Biochemist: The target is a DinB family protein from Gemmatimonas sp.

Target sequence: MSTADHAPERLPTPALGDADGWRAFSATIAARVGTRDPLEILSATVPRLEAALRGRSLAELQCPEAPGRWSVAAVIEHLADAELVFGFRVRQVLTQEAPPLASFDQEAWATVGRYAESEAHQAFALFAALRARHLALYGRLAAADWERVGVHGDRGAESLRTMIRIIAGHDLAHCAQVERILKVPTDA

Starting minibinder: SEDAFDDLEDIIYALKYLKSAGVDEEDIEELIKALKNASSIEEKAEILAEFIEEHLDDDEDFFAAIN

Here is the predicted structure of the unmutated complex.
């Protein structure tokens, strides 16, 4: 029988203002990418989510993973909101010299946006449209653009290349989350 | 810090997070040994990515925001 010292591993979110914690967290999220091309990950996210959603009932998509946890619909709404924030930050970095990048309080946004009432297909359509536009933007960038930096209040200076790796790791985590909630068989 | 995950500081930060997230200390020690034995940044990146995926599969509390 396992002991308390083997409790399930969780990926806790650092507190606002914990710069060291956010630096450590973002380094871990980016590290999920490994040696893969982040743009390939970003381009695969929409088809991966679409496949997971196919044929699912409204009840399945709106059912929280557990009491107090997000449903699939809420996760997808969050992905759309995160894509808005990232899209704005990328444009700041491309048009300004070392601009300050605002923090994104995901819990506050989920509350204001009433994620518990989210409709998955509407949220997915928004996310897919934003991602398509952003992939087109990234595809036009010159080598020097990827070296441009923004200054995040908690994480410090980040190059566009680093920002995209963080987004890619974030995509992987949320795709896994959606597939777990919907009990999609994992690839062996 | 310039190339993808080739900064030793970024590895140290990721290890710090894994410890604070409650990953078993014995698993962390095995990871550190594997990282020390790796001969390239690319190999270290692959080792760390596989470890993160393997040990953080249960990500119910996974935060969507990257802040």
């Amino acid at each position: 029988m396992s002991t308390a010292d083997h409790a399930p591993e969780r990926l806790p979110t650092p507190a606002l203002g914990d710069a060291d914690g956010w630096r450590a967290f973002s380094a871990t999220i980016a590290a999920r990418v490994g040696t893969r091309d982040p743009l390939e990950i970003l381009s695969a996210t929409v088809p991966r989510l679409e496949a997971a959603l196919r044929g699912r009932s409204l009840a399945e998509l709106q059912c929280p993973e557990a009491p107090g946890r997000w449903s699939v619909a809420a996760v997808i709404e969050h992905l759309a909101d995160a894509e808005l924030v990232f899209g704005f930050r990328v444009r700041q970095v491309l048009t300004q010299e070392a601009p300050p990048l605002a923090s994104f309080d995901q819990e506050a946004w989920a509350t204001v946006g009433r994620y518990a009432e989210s409709e998955a297909h509407q949220a997915f359509a928004l996310f897919a449209a934003l991602r398509a536009r952003h992939l087109a933007l990234y595809g036009r960038l010159a080598a020097a653009d990827w070296e441009r930096v923004g200054v995040h209040g908690d994480r410090g200076a980040e190059s566009l290349r680093t920002m995209i790796r963080i987004i890619a790791g974030h995509d992987l985590a949320h795709c896994a989350q959606v597939e777990r909630i919907l009990k999609v068989p994992t690839d062996a | 810090s310039e190339d993808a995950f080739d900064d030793l500081e970024d590895i140290i930060y990721a290890l710090k997070y894994l410890k604070s997230a409650g990953v078993d200390e014995e698993d962390i020690e095995e990871l550190i040994k594997a990282l020390k034995n790796a001969s390239s940044i690319e190999e270290k990146a692959e080792i760390l990515a596989e470890f993160i995926e393997e040990h953080l599969d249960d990500d119910e509390d996974f935060f969507a925001a990257i802040n």

Structural biologist: All the structures and outcomes here come from a model, so they are plausible but untested predictions.

Biochemist: The first step mutates the binder's alanine 49 to glutamate. In helix 3, the alanine rests against the target's Arg32. Is predicted binding worse or better?

Structural biologist: Far worse. The model finds no reliable pose. Glutamate could in principle pair with arginine, so I suspect the site lacks room for it.

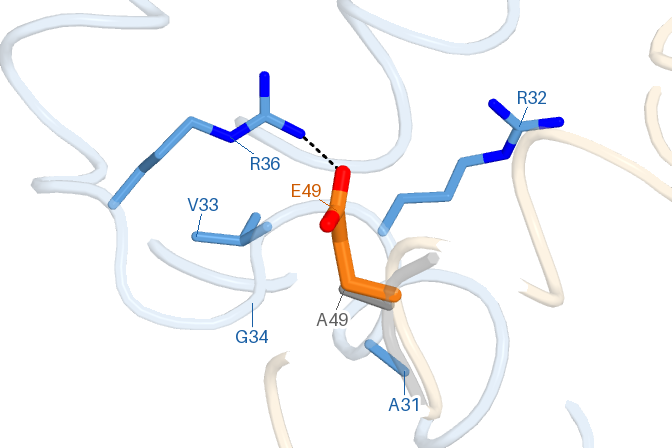
Alanine 49 to glutamate near target Ala31, Arg32 and Gly34, with the old side chain gray, the new one orange and target residues blue. In every panel, a dashed line is a polar contact in that particular model; the description keeps to bonds found in a majority of the models.

Biochemist: Next come glutamate 2 to arginine, tyrosine 17 to glutamate and glutamate 53 to lysine. Glu2 has no lasting contact, Glu53 grazes target Arg32, and Tyr17 lies on target Ala24, Phe25 and Thr28, hydrogen-bonding to the Leu11 backbone. Improvement or regression?

Structural biologist: A large predicted regression, again without a dependable pose. Replacing a well-packed ring with a charge looks costly, but the three mutations can't be separated.

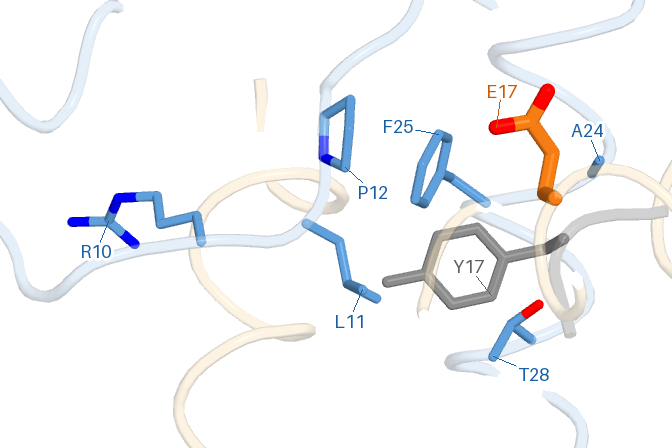
Tyrosine 17 to glutamate beside target Leu11, Ala24, Phe25 and Thr28.

Biochemist: Take tyrosine 13 to aspartate, leucine 56 to phenylalanine and aspartate 61 to glutamine. On the target, Tyr13 covers Arg23 and Ala24 and hydrogen-bonds to Asp20, Leu56 brushes Leu11 and Thr28, and Asp61 forms a salt bridge with Arg69. Do they improve binding?

Structural biologist: No, they are predicted to make it much worse. The pose shifts and Asp13 scarcely reaches the target. Phe56 meets target Leu11 and Gln61 hydrogen-bonds to Arg10, which probably can't offset the lost ring and salt bridge.

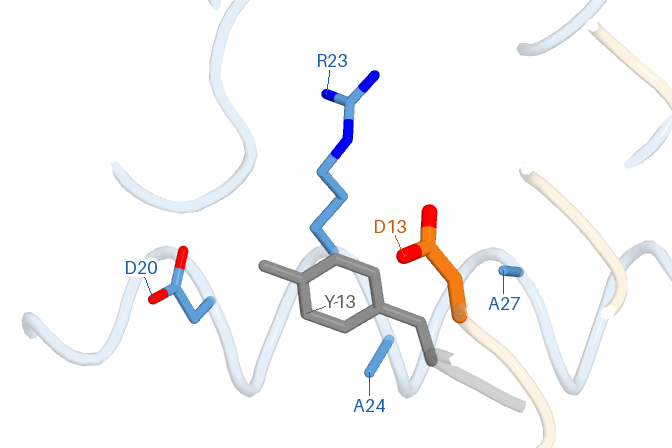
Tyrosine 13 to aspartate near target Asp20, Arg23 and Ala24.

Biochemist: What about leucine 18 to methionine, alanine 21 to arginine and phenylalanine 62 to histidine? Leu18 and Ala21 skim target Thr28 and Arg10 respectively, while Phe62, in the binder's tail, sits against target Leu11, Ile29 and Ala173. Worse or better?

Structural biologist: Worse, the model says. Met18 holds no contact, Arg21 reaches target Leu11, and His62 moves to Arg10 and Gln177. Histidine may be too polar for the old hydrophobic patch.

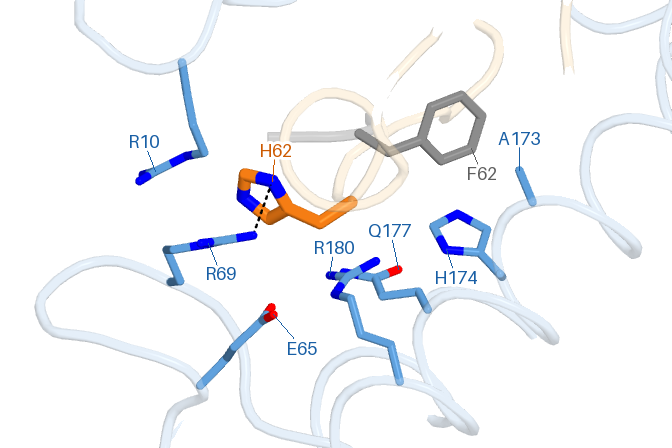
Phenylalanine 62 to histidine among target Arg10, Ala173 and Gln177.

Biochemist: Now alanine 49 to methionine alone, again against target Arg32. Is that an improvement on the parent sequence or a regression?

Structural biologist: A large regression in the prediction, with no convincing pose. An uncharged side chain fares like glutamate, which points to size as the problem.

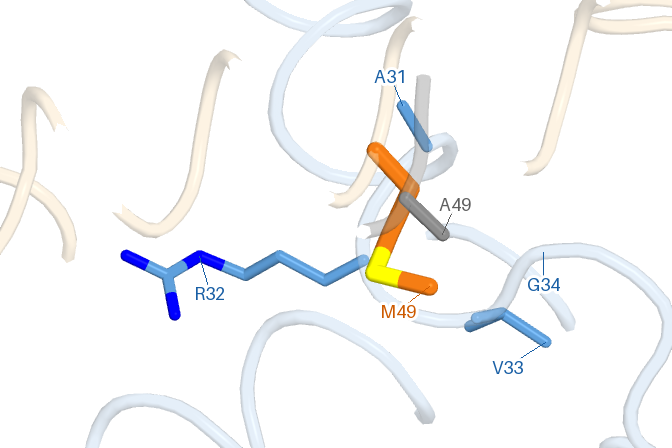
Alanine 49 to methionine beside target Ala31, Arg32 and Gly34.

Biochemist: Then alanine 14 to histidine, isoleucine 52 to leucine and aspartate 59 to glycine. Ala14 lightly touches target Ala24, Ala27 and Thr28, Ile52 contacts Thr28, Ala31 and Arg32, and Asp59 pairs with Arg180. Does binding improve?

Structural biologist: No, it is expected to be far worse. His14 leans on target Ala24, Leu52 loses Arg32, and Gly59 gives up the salt bridge. The pose shifts, perhaps because histidine crowds the facing helices.

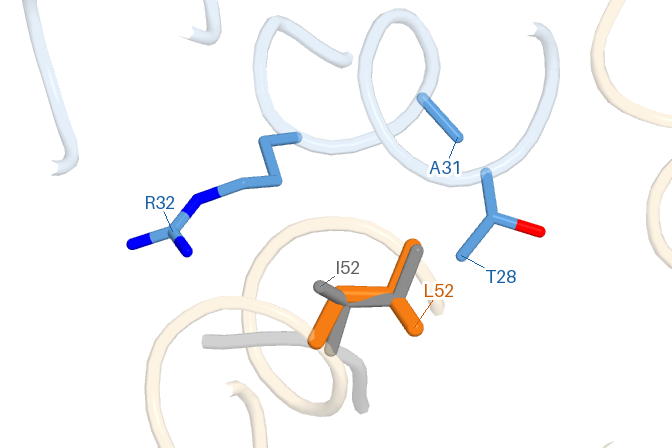
Isoleucine 52 to leucine against target Thr28, Ala31 and Arg32.

Biochemist: The next step is aspartate 10 to glutamate, in helix 1. The aspartate forms a salt bridge with target Arg23. Worse or better?

Structural biologist: Predicted binding is better, and this becomes the parent sequence. In a shifted pose, Glu10 lies across target Ala27, Ala30 and Ala31 and pairs with Arg165. The extra methylene seems to supply both reach and nonpolar surface while keeping the charge.

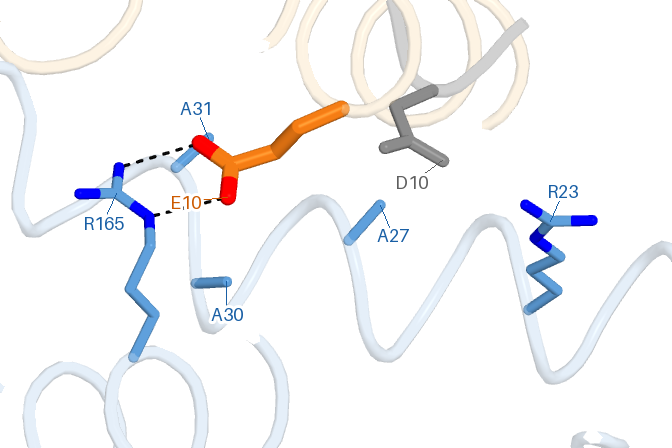
Aspartate 10 to glutamate with target Arg23, Ala27, Ala30, Ala31 and Arg165.

Biochemist: On that background, take aspartate 61 to tyrosine, phenylalanine 63 to glutamate and alanine 65 to serine. Asp61 now pairs with target Arg10 and Arg69 but lies near Glu107. Phe63 contacts target Ile29 and Ala173, and Ala65 contacts Phe25. Improvement or regression?

Structural biologist: A computed improvement, so all three join the parent sequence. Tyr61 rests on target Arg69, and Ser65 touches Trp22 and hydrogen-bonds to Gln106. Glu63 sits near the like charge of target Glu107, hardly an obvious benefit. The tail may settle better overall, but no single mutation can take the credit.

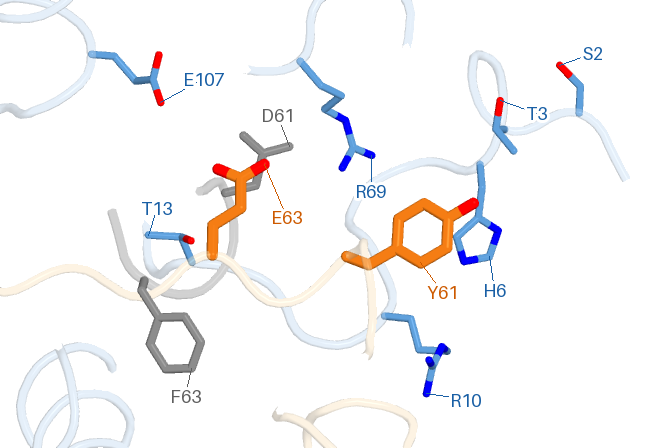
Phenylalanine 63 to glutamate and aspartate 61 to tyrosine near target Arg10, Arg69 and Glu107.

Biochemist: Next are alanine 14 to threonine, tyrosine 61 to asparagine and serine 65 to arginine. Ala14 now fits against target Ala27 and Thr28, its backbone hydrogen-bonding to Thr28; the other two sit as you describe. Does this help?

Structural biologist: No, modelled binding is worse. Thr14 hydrogen-bonds to the target's Ala27 backbone, Asn61 to Arg69 and nearby backbone, and Arg65 pairs with Glu107 but approaches Arg10. That repulsion, or binder Leu56 and Asp59 leaving target Leu11, may outweigh the new bonds.

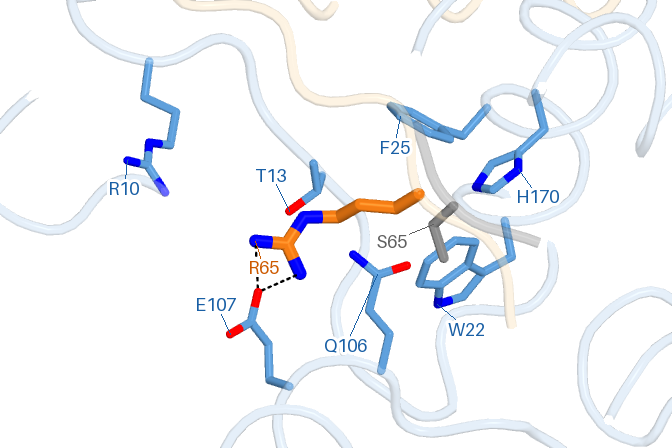
Serine 65 to arginine among target Arg10, Trp22, Gln106 and Glu107.

Biochemist: Consider alanine 21 to valine, aspartate 58 to alanine and isoleucine 66 to proline. Ala21 shares a backbone hydrogen bond with target Leu11, and Asp58 grazes Arg180. Ile66 nestles among target Ala82, Val85, Phe86, Phe104 and His170, its backbone bonded to Arg89 and Arg155. Worse or better?

Structural biologist: Far worse, by prediction. Val21 loses its hydrogen bond, Ala58 changes little, and Pro66 moves toward target Phe25 and Ile29 without either arginine bond. Proline's rigid ring probably suits that pocket poorly, though it isn't tested alone.

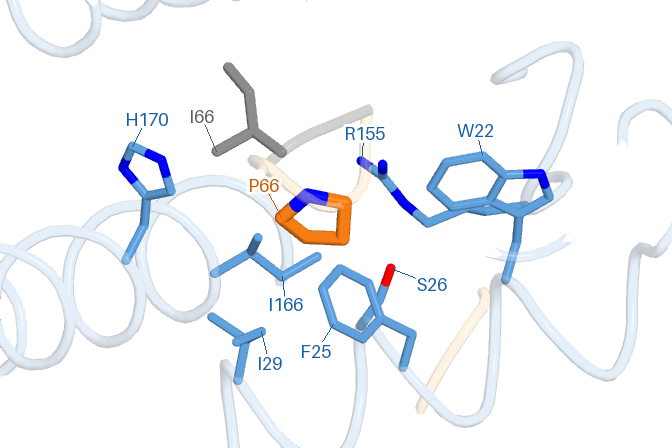
Isoleucine 66 to proline near target Phe25, Ile29, Ile166 and His170.

Biochemist: And aspartate 6 to glutamate? That loop residue has no consistent target contact. Improvement or regression?

Structural biologist: A predicted regression. Glu6 comes near target Glu147, and binder Glu53 loses its salt bridge with target Arg32. The longer side chain may simply carry its charge toward another acid.

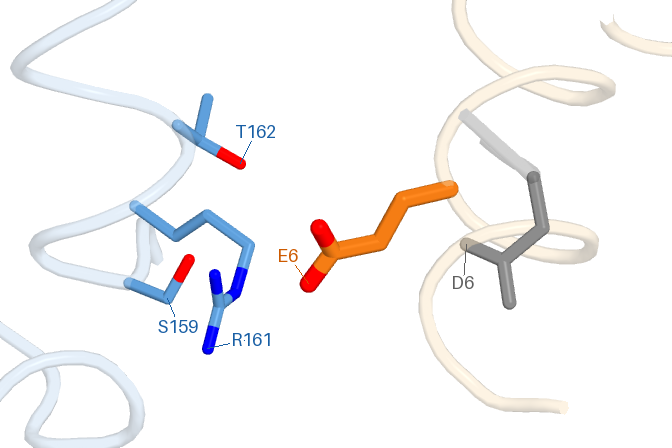
Aspartate 6 to glutamate near target Ser159, Arg161 and Thr162, with the old binder laid onto the new pose.

Biochemist: Does glutamate 60 to proline improve binding? This tail glutamate lies near the like charge of target Glu65.

Structural biologist: No, the model makes it worse. The repulsion goes and the Pro60 backbone hydrogen-bonds to target Arg69, but binder Ala14 loses target Thr28 and Ile52 loses Ala31. A stiffer tail might unsettle the helices; the local contacts don't explain it.

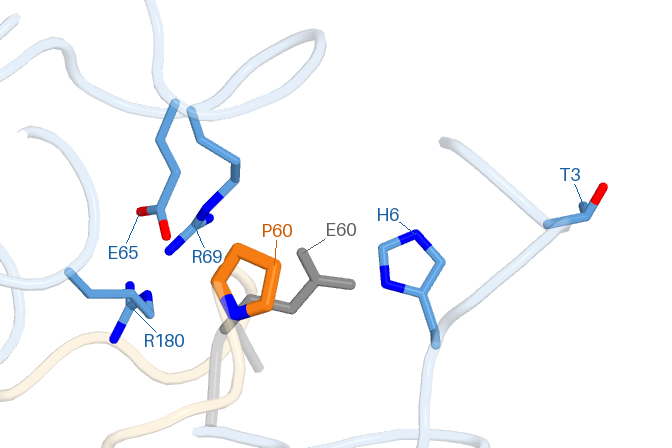
Glutamate 60 to proline near target Glu65, Arg69 and Arg180.

Biochemist: Now glutamate 10 to serine, alanine 45 to leucine and alanine 64 to valine. Glu10 pairs with target Arg165, Ala45 skims Ala31, Gly34 and Thr35, and the Ala64 backbone hydrogen-bonds to Gln106 and His174. Worse or better?

Structural biologist: Much worse in the model. Ser10 hardly reaches target Ala27, Leu45 meets Gly34 and Thr35, and Val64 adds packing but loses the His174 bond. Given the earlier gain from Glu10, its loss is my main suspect.

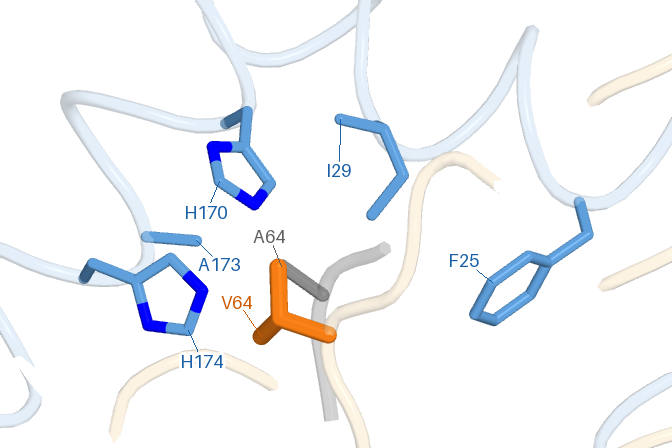
Alanine 64 to valine beside target His170, Ala173 and His174.

Biochemist: What of glutamate 2 to arginine, glutamate 46 to lysine and alanine 49 to valine? Glu2 is free, Glu46 hydrogen-bonds to target Thr35, and Ala49 abuts Arg32. Improvement or regression?

Structural biologist: A computed regression. Arg2 approaches the like-charged target Arg165, and Lys46 lets go of Thr35. Val49 still contacts target Arg32, so this compact side chain apparently fits more easily than longer ones, although its own cost is unknown.

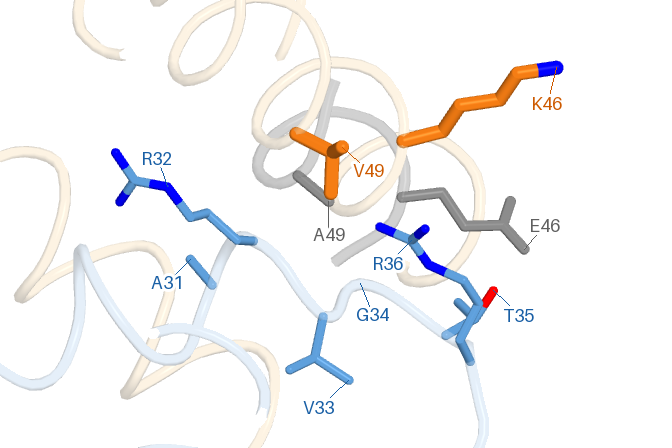
Alanine 49 to valine and glutamate 46 to lysine near target Arg32 and Thr35.

Biochemist: Does alanine 14 to threonine help by itself, where the alanine meets target Ala27 and Thr28?

Structural biologist: No, it worsens predicted binding. Thr14 bonds to the target's Ala27 backbone, but the Thr28 hydrogen bond goes, as does the one from binder Tyr17 to target Pro12. The spot seems too snug for a branched side chain.

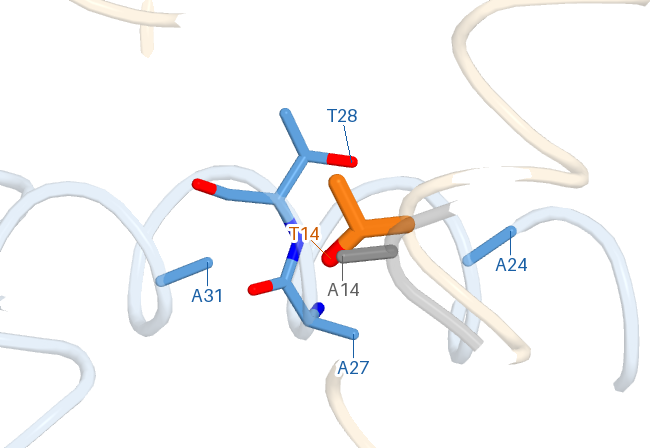
Alanine 14 to threonine against target Ala27 and Thr28.

Biochemist: Take tyrosine 13 to phenylalanine, alanine 14 to glycine and glutamate 46 to alanine. Tyr13 now hydrogen-bonds to target Arg23 and covers Ala24, Ala14 meets Ala27 and Thr28, and Glu46 holds Thr35. Worse or better?

Structural biologist: The prediction is far worse. Phe13 keeps only target Ala24, the other two nearly lose contact, and the pose shifts. Removing a hydroxyl, a methyl and a carboxylate probably loosens both helices.

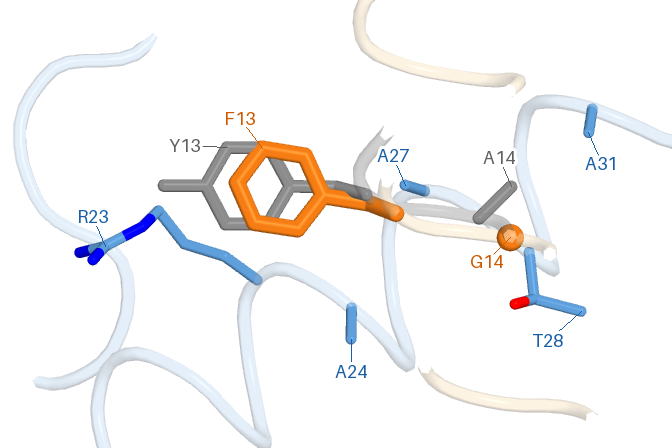
Tyrosine 13 to phenylalanine and alanine 14 to glycine facing target Arg23, Ala24, Ala27 and Thr28.

Biochemist: Then glutamate 10 to lysine, alanine 49 to leucine and glutamate 53 to lysine. The glutamates pair with target Arg165 and Arg32 respectively, and Ala49 adjoins Arg32. Improvement or regression?

Structural biologist: A large predicted regression, with no trustworthy pose. Both lysines would face arginines, and leucine probably crowds position 49. Any of these could be responsible.

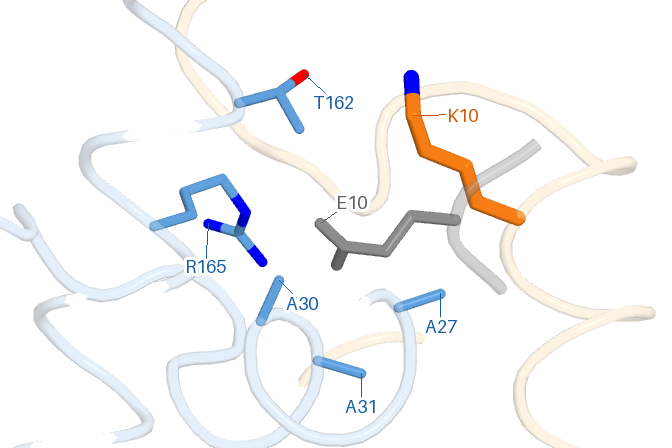
Glutamate 10 to lysine near target Ala27, Ala30 and Arg165, with the variant laid onto the earlier design's pose.

Biochemist: Do isoleucine 52 to methionine, glutamate 53 to lysine and aspartate 59 to asparagine improve binding? Ile52 contacts target Thr28, Ala31 and Arg32, Glu53 pairs with Arg32, and Asp59 pairs with Arg10 and touches Leu11.

Structural biologist: No, binding is expected to be far worse. Met52 keeps the same neighbors, but Lys53 leaves the target and Asn59 only brushes it. Losing two salt bridges is the likeliest cause.

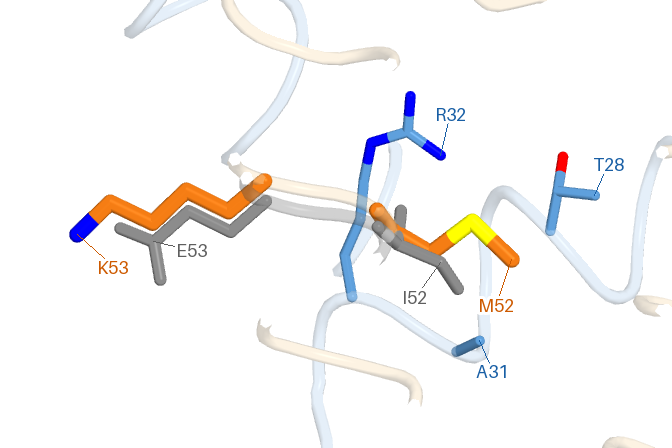
Isoleucine 52 to methionine and glutamate 53 to lysine beside target Thr28, Ala31 and Arg32.

Biochemist: Which design comes out best overall?

Structural biologist: The one combining aspartate 10 to glutamate, aspartate 61 to tyrosine, phenylalanine 63 to glutamate and alanine 65 to serine. It is predicted to bind far better than the start, with a confidently modelled interface.

Final sequence: SEDAFDDLEEIIYALKYLKSAGVDEEDIEELIKALKNASSIEEKAEILAEFIEEHLDDDEYFEASIN

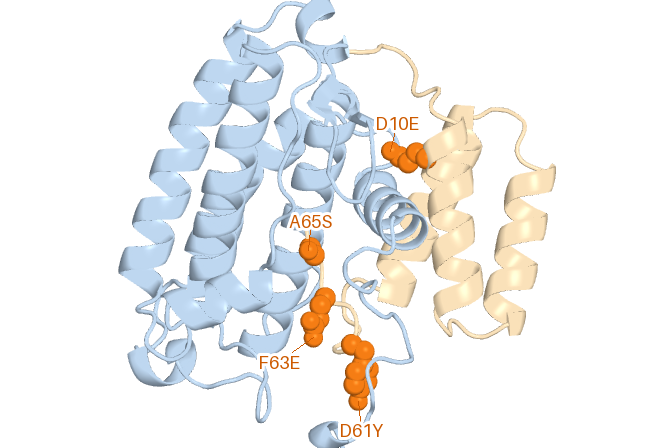
The final complex, with the target pale blue, the binder pale orange and the side chains that differ from the start as orange spheres.

Biochemist: So what does this target want from a binder?

Structural biologist: The predictions favor two helices fitted closely against the target stretch from Arg23 to Thr35. Helix 1 offers Glu10 to target Arg165, tyrosines at 13 and 17 for packing and hydrogen bonds, and a small alanine at 14. Helix 3 offers alanine at 49, hydrophobic Ile52, and glutamates at 46 and 53 for target Thr35 and Arg32.

In the tail, they favor an acid at 59 for target Arg10, a hydrophobic ring at 62, and isoleucine at 66 in the pocket around target Phe86, with backbone hydrogen bonds from residues 64, 66 and 67. Tyr61, Glu63 and Ser65 are supported only as a set, and many other preferences also rest on combined mutations.

The predictions argue against extra bulk at 14 or 49, positive charges facing the target's arginines, a longer acid at 6, and proline at 60 or, less certainly, 66.